The target is the bacterial molybdopterin synthase sulfur carrier subunit.

Target sequence: MKIKLLGFGIVREIFGNQSIEIDVDEGLTVSGLRGVLETKYPKMMSLKSYMIALDEEYADENQEISNLHEIAVIPPVSGG

Starting antibody Fv, numbered sequentially along each chain: VH: QVQLQESGPGLVKPSETLSLTCTVSGFSLTSFDLHWVRQAPGKGLEWLGVIRYTGTIYYNTPFTSRLTISVDTSKNQFSLKLSSVTAADTAVYYCARQGPMFNVHWGQGTLVTVSS VL: EIVLTQSPDFQSVTPKEKVTITCRASQSVEYGLHWYQQKPDQSPKLLIKHASYLESGIPSRFSGSGSGTDFTLTINSLEAEDAATYYCQQSYTTPWTFGQGTKLEIK

Here is the predicted structure of the unmutated complex.
Amino acid sequence: MKIKLLGFGIVREIFGNQSIEIDVDEGLTVSGLRGVLETKYPKMMSLKSYMIALDEEYADENQEISNLHEIAVIPPVSGG
Amino acid sequence: QVQLQESGPGLVKPSETLSLTCTVSGFSLTSFDLHWVRQAPGKGLEWLGVIRYTGTIYYNTPFTSRLTISVDTSKNQFSLKLSSVTAADTAVYYCARQGPMFNVHWGQGTLVTVSS
Amino acid sequence: EIVLTQSPDFQSVTPKEKVTITCRASQSVEYGLHWYQQKPDQSPKLLIKHASYLESGIPSRFSGSGSGTDFTLTINSLEAEDAATYYCQQSYTTPWTFGQGTKLEIK
Repeated sequence: MKIKLLGFGIVREIFGNQSIEIDVDEGLTVSGLRGVLETKYPKMMSLKSYMIALDEEYADENQEISNLHEIAVIPPVSGG
Repeated sequence: QVQLQESGPGLVKPSETLSLTCTVSGFSLTSFDLHWVRQAPGKGLEWLGVIRYTGTIYYNTPFTSRLTISVDTSKNQFSLKLSSVTAADTAVYYCARQGPMFNVHWGQGTLVTVSS
Repeated sequence: EIVLTQSPDFQSVTPKEKVTITCRASQSVEYGLHWYQQKPDQSPKLLIKHASYLESGIPSRFSGSGSGTDFTLTINSLEAEDAATYYCQQSYTTPWTFGQGTKLEIK
């Protein structure tokens, strides 16, 4: 399935665009998406604890992703 | 459909405890960060604290000894208690909901006056 | 604590002119800087999030730019309804802090 990812902050720079499209297997989880992103964009690994949001909500690592989700990749914040 | 509404007494006597409740609808309290912010008449905005979606609480430093934030998910409410109030605590108090993309919604605000 | 300093504190502006408001942070907030509009007796209204992302429903005459310590809110063609107080706010770290505000009036 094709999914669209919005990048925020430095993630936008890593993607080279405000958003990217990638092909992933159906049933991919949030944690699985982290693996896909870090393989495709090795610089993501330097961000330690970036967040993935689905439909403007905090997502669980085991939550399945669909092509209907609005998916955002958000760099870590400090002190918070 | 997302709504936040502050409620509580509009007048509080000095040295007493100010108690406010934010009643929410259209979202789950456990999926968002929940903030209290205030604004003294004619002044700027002052952040009081947050309860994060994880349950972790942060208070602004001047308030750590006087401020308690809590959540009651069964009532769709989160609350603020500020003890030992003075006239300097007179303000409009806002609750706010914040999502991970900084998708933020503010309540209408409620004025609390601290006066004898 | 990160202090946000806005400039100017007050501005009286002719309709259709371009308005620029700046916000300087005492240390880097990366892209965690947001802009609000507040009218009398109203709650703050988010205009710009993450330095440059226009909030849904906000007119395209509003734009934001910057990163790190220096940020700008721009209103490209001022309208009468834009008379308000404007605040920057950082969410990079707790405590969240706000600029002191910029009051914008129409001539």

All structures and binding effects described here are computed rather than measured.

Trial 1 combines heavy Q98->S / heavy M101->S / light G32->N, after which the binder is predicted to bind much more tightly. In CDR-H3, methionine 101 lies against target F8, E56 and A72, whereas the smaller serine meets F8 and I74. Heavy position 98 grazes target Y58 either way, and light N32 gains a faint contact with target V77. Heavy S31 also engages target E57, and light Y92 meets target V77. A less bulky CDR-H3 may seat better, but no single mutation can take the credit. This variant becomes the parent sequence.

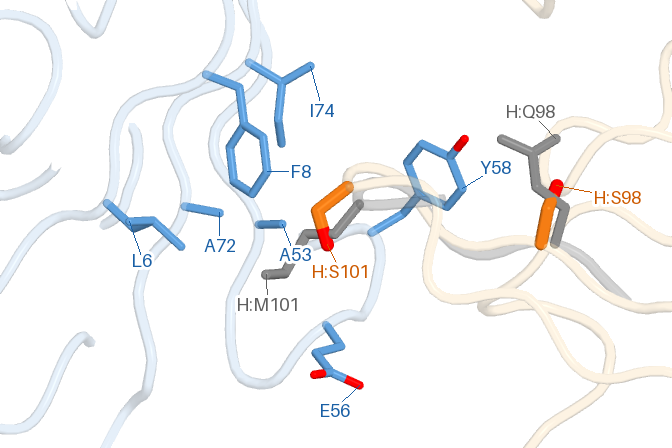
Heavy M101->S / heavy Q98->S near target F8, E56, Y58 and I74, with old side chains gray, new ones orange and target residues blue. Here and below, any dashes link polar atoms that lie close in one sampled model; a bond that most other predictions lack is treated as absent in the text.

Trial 2 makes heavy Y58->T / light N32->Y / light H50->F, and the predicted outcome is a large loss of binding. Both new aromatic rings reach target I74, and light Y32 hydrogen-bonds to the backbone of target P75. However, heavy position 58 lets go of target G80, while heavy S31, heavy R52 and light T93 lose hydrogen bonds. The added packing may come at the expense of fit elsewhere. The parent sequence is kept.

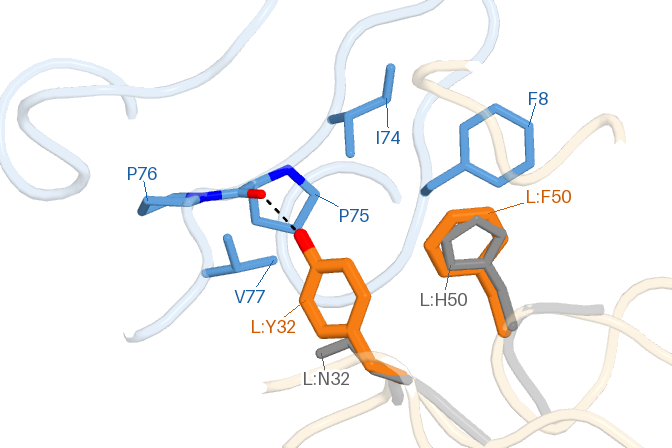
Light N32->Y / light H50->F beside target F8, I74, P75 and V77.

In trial 3, heavy R52->E / heavy Y53->W / light E30->L makes predicted binding much weaker. In the parent sequence, heavy R52 of CDR-H2 hydrogen-bonds to target Y58 and the backbone of G80, heavy Y53 rests on target Y58, and light E30 skims target P76. The variant cannot be placed reliably and is dropped. A negative charge near the target's C-terminus is a plausible cause, though it is not tested alone.

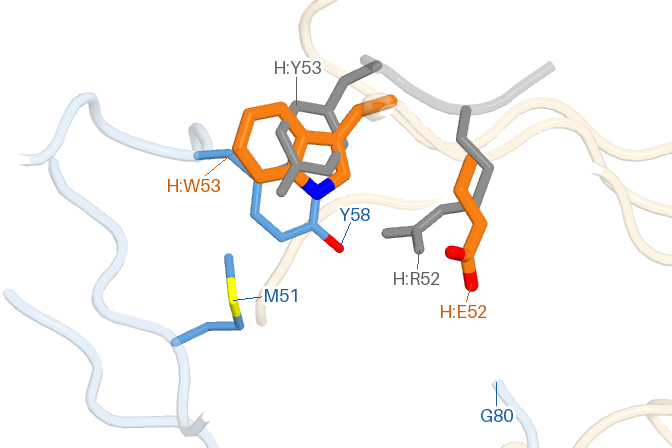
Heavy Y53->W / heavy R52->E with target M51, Y58 and G80.

Trial 4 tests light H50->I, whose modelled affinity seems lower than that of the parent sequence. Both side chains contact target F8 from CDR-L2, but nearby light Y53 loses its contact with target Q18. A flat histidine ring may suit this spot better than a branched aliphatic group, and the histidine stays.

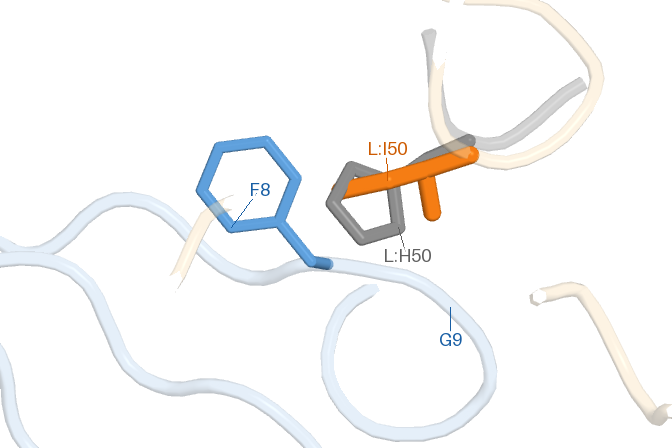
Light H50->I next to target F8 and G9.

In trial 5, there is reason to expect that heavy N103->Y makes binding much weaker. This CDR-H3 asparagine hydrogen-bonds to the backbone of target E56. Tyrosine still touches E56 but bonds to target E70 instead, apparently a poor substitute for the short link to the main chain. Asparagine is retained.

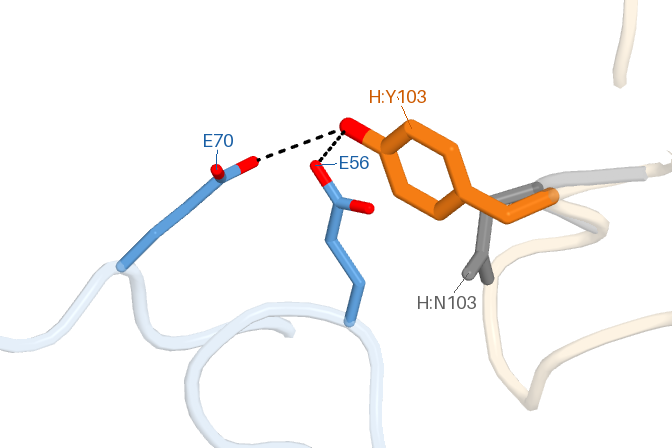
Heavy N103->Y with target E56 and E70.

Trial 6 introduces heavy Y53->R, after which the binder is predicted to bind more tightly. Arginine lies against target Y58, as tyrosine does. Elsewhere, hydrogen bonds form from heavy N103 to the side chain of target E56, light S52 to target R12, and light T93 to the backbone of target G79, while those from heavy S31 and D33 disappear. The positive charge may complement the acidic target pair E56 and E57, although no salt bridge from it appears. The mutation joins the parent sequence.

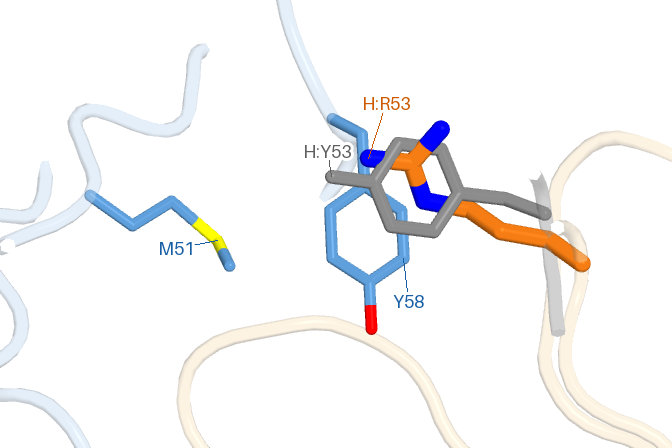
Heavy Y53->R beside target M51 and Y58.

For trial 7, the computed outcome of heavy F32->N / heavy R52->N / heavy R53->L is a large loss of binding. Leucine preserves the contact with target Y58, but neither asparagine holds onto the target. The bond from heavy R52 to target G80 vanishes, as does the glancing contact of heavy F32 with target E56 and E57. Shorter reach and lost positive charge could both matter. None of these mutations is kept.

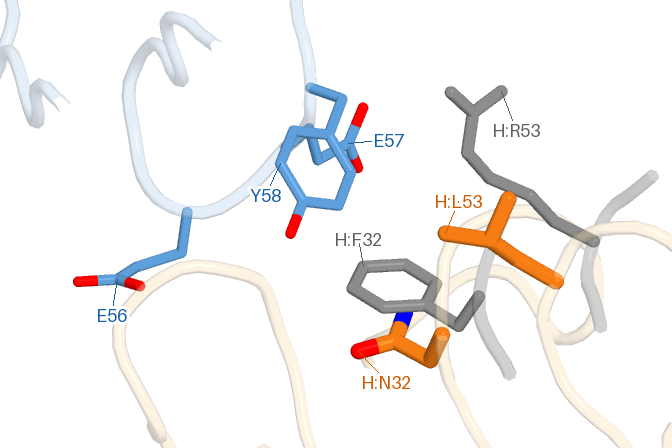
Heavy R53->L / heavy F32->N near target E56, E57 and Y58.

In trial 8, heavy R52->D / heavy R53->I / light S52->Q makes modelled binding far weaker. The original residues contact target G80, Y58 and R12, respectively, and no dependable structure shows what their replacements do. As in trial 3, an acid at heavy position 52 is a suspect among several changes. The parent sequence stands.

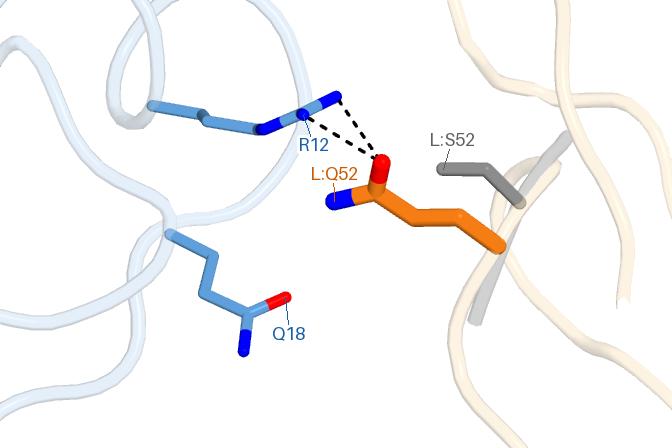
Light S52->Q with target R12 and Q18.

Trial 9 tests heavy D33->I / heavy Y58->F / heavy G99->D, and predicted affinity appears far below that of the parent sequence. Beforehand, heavy D33 and G99 sit at the edge of target Y58, and heavy Y58 lies against target G80. The variant's binding geometry is uncertain, so contacts cannot explain the result, although aspartate in place of glycine could crowd CDR-H3 near an acidic surface. The variant is set aside.

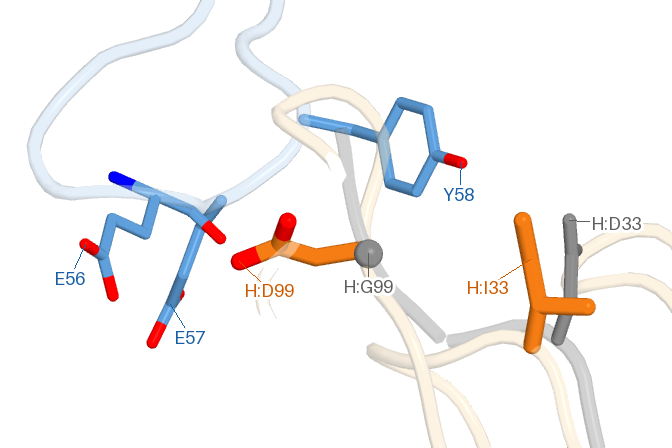
Heavy D33->I / heavy G99->D, overlaid on the parent pose, near target E56, E57 and Y58.

In trial 10, heavy Y58->L / light S91->D / light T93->S is expected to weaken binding greatly. CDR-L3 loses its hydrogen bonds to the backbone of target S78 and G79, along with the faint contact between light position 91 and target V77. Heavy L58 only brushes target G80. A new salt bridge from light K49 to target E56 apparently cannot offset the looser hold on the target's tail, and the parent sequence is unchanged.

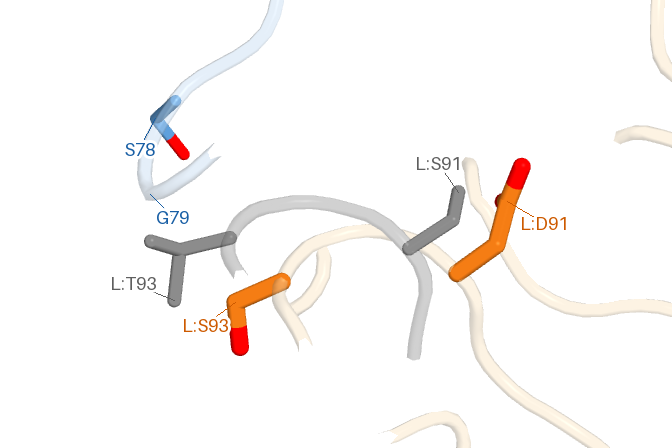
Light T93->S / light S91->D beside target S78 and G79.

Trial 11 makes light Y31->N, after which the binder is expected to bind far more loosely. This CDR-L1 tyrosine covers target G9 and hydrogen-bonds to E13 in the adjoining helix. The variant yields no trustworthy complex, but asparagine is probably too short to do both jobs. Tyrosine remains.

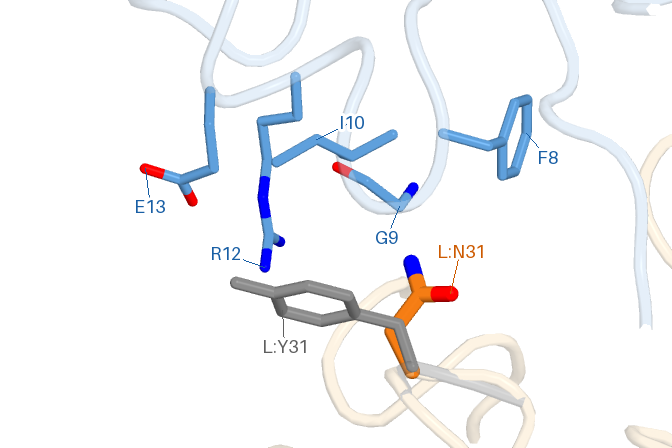
Light Y31->N, overlaid on the parent pose, with target G9, R12 and E13.

In trial 12, the predicted outcome of heavy D33->N is a large loss of binding. Either residue only grazes target Y58 from CDR-H1, yet heavy R52 and Y58 both release target G80, and heavy S101 leaves target I74. The light chain gains polar contacts with target E56, R12 and Q18. Since the mutation removes charge while preserving size, aspartate may help organize neighboring side chains such as heavy R52. It is retained.

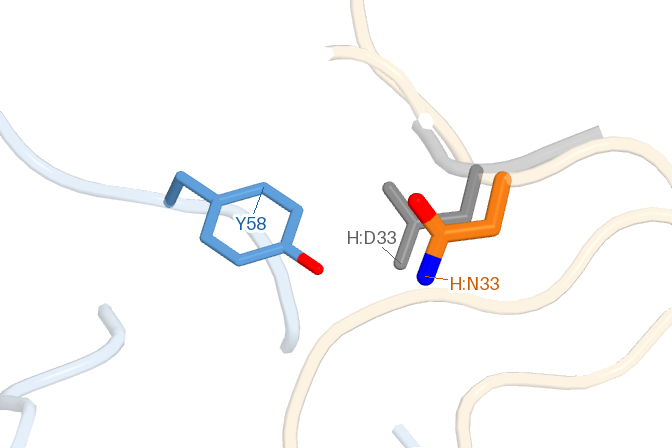
Heavy D33->N next to target Y58.

In trial 13, heavy D33->G makes computed binding much weaker. Glycine removes the side chain bordering target Y58, and the variant has no well-defined placement. Together with trial 12, this suggests that the carboxylate matters more than its slight target contact implies. Aspartate again stays.

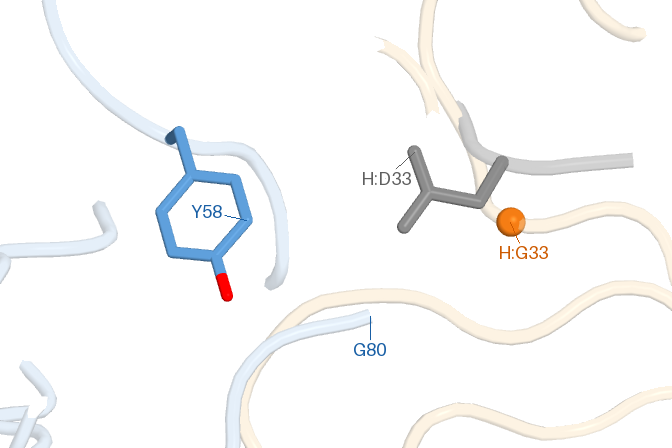
Heavy D33->G with target Y58 and G80.

Trial 14 tests heavy R53->W, whose predicted affinity seems lower than that of the parent sequence. Tryptophan still lies against target Y58, and heavy D33 and R52 regain hydrogen bonds to that residue, while heavy S101 loses target I74. Arginine is kept: its advantage over both tyrosine and tryptophan suggests that charge or flexibility counts for more here than ring area.

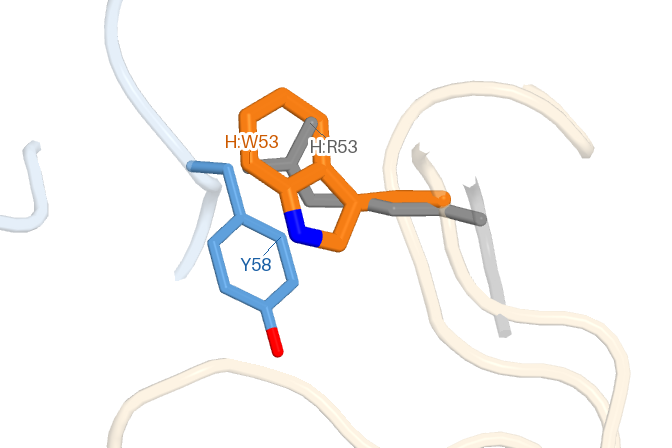
Heavy R53->W against target Y58.

In trial 15, there is reason to expect that heavy S101->T makes binding stronger. Threonine keeps the contact with target F8, gives up I74 and hydrogen-bonds to E56. Heavy N103 loses its bond to that glutamate's side chain, but light K49 forms a salt bridge with it, and heavy D33 bonds to target Y58. The added methyl group may orient the hydroxyl without restoring methionine's bulk. The mutation is carried forward.

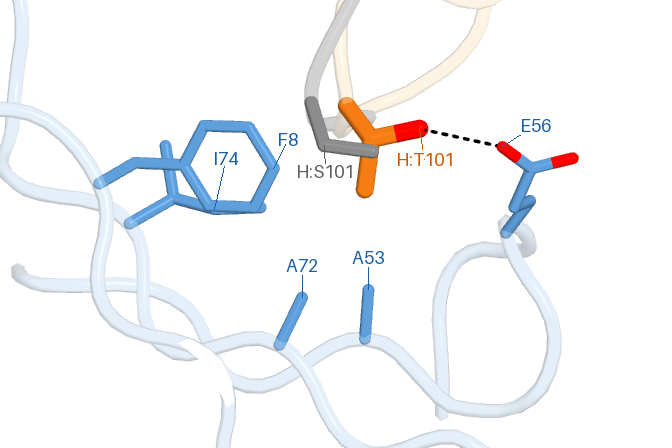
Heavy S101->T among target F8, A53, E56, A72 and I74.

The best design carries heavy Y53->R / heavy Q98->S / heavy M101->T / light G32->N and is predicted to bind much more strongly than the start, with a confidently modelled interface.

Final sequence: VH: QVQLQESGPGLVKPSETLSLTCTVSGFSLTSFDLHWVRQAPGKGLEWLGVIRRTGTIYYNTPFTSRLTISVDTSKNQFSLKLSSVTAADTAVYYCARSGPTFNVHWGQGTLVTVSS VL: EIVLTQSPDFQSVTPKEKVTITCRASQSVEYNLHWYQQKPDQSPKLLIKHASYLESGIPSRFSGSGSGTDFTLTINSLEAEDAATYYCQQSYTTPWTFGQGTKLEIK

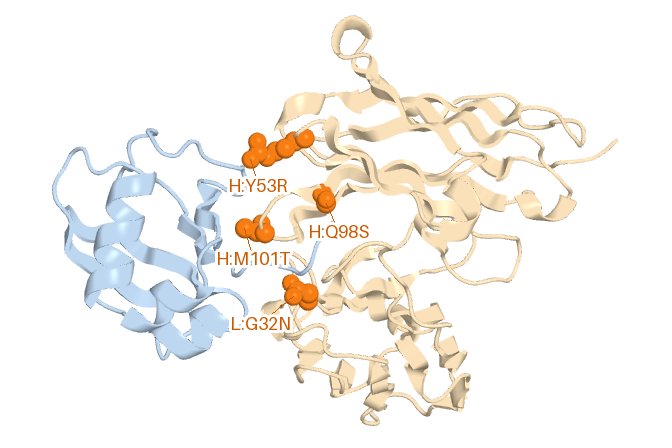
The whole final complex, with the target pale blue, the binder pale orange and side chains that differ from the start as orange spheres.

The predictions favor a binder that holds three parts of this target together. At the target's E56, E57 and Y58 loop, they favor heavy P100 for packing, a small hydroxyl-bearing threonine at heavy 101, asparagine at heavy 103 for the backbone bond, arginine at heavy 53 and aspartate at heavy 33. Along target F8 to E13, they favor rings that also carry polar groups, namely light Y31, H50 and Y53. At the target's tail, V77 to G80, they favor backbone hydrogen bonds from light Y92, light T93 and heavy R52, with heavy Y58 packed alongside.

The single mutations argue against removing the charge at heavy 33, placing large aromatics at heavy 53 or 103, shortening light 31, or putting isoleucine at light 50. Replacing heavy R52 or Y58 also looks unfavorable, although that evidence comes only from combined mutations.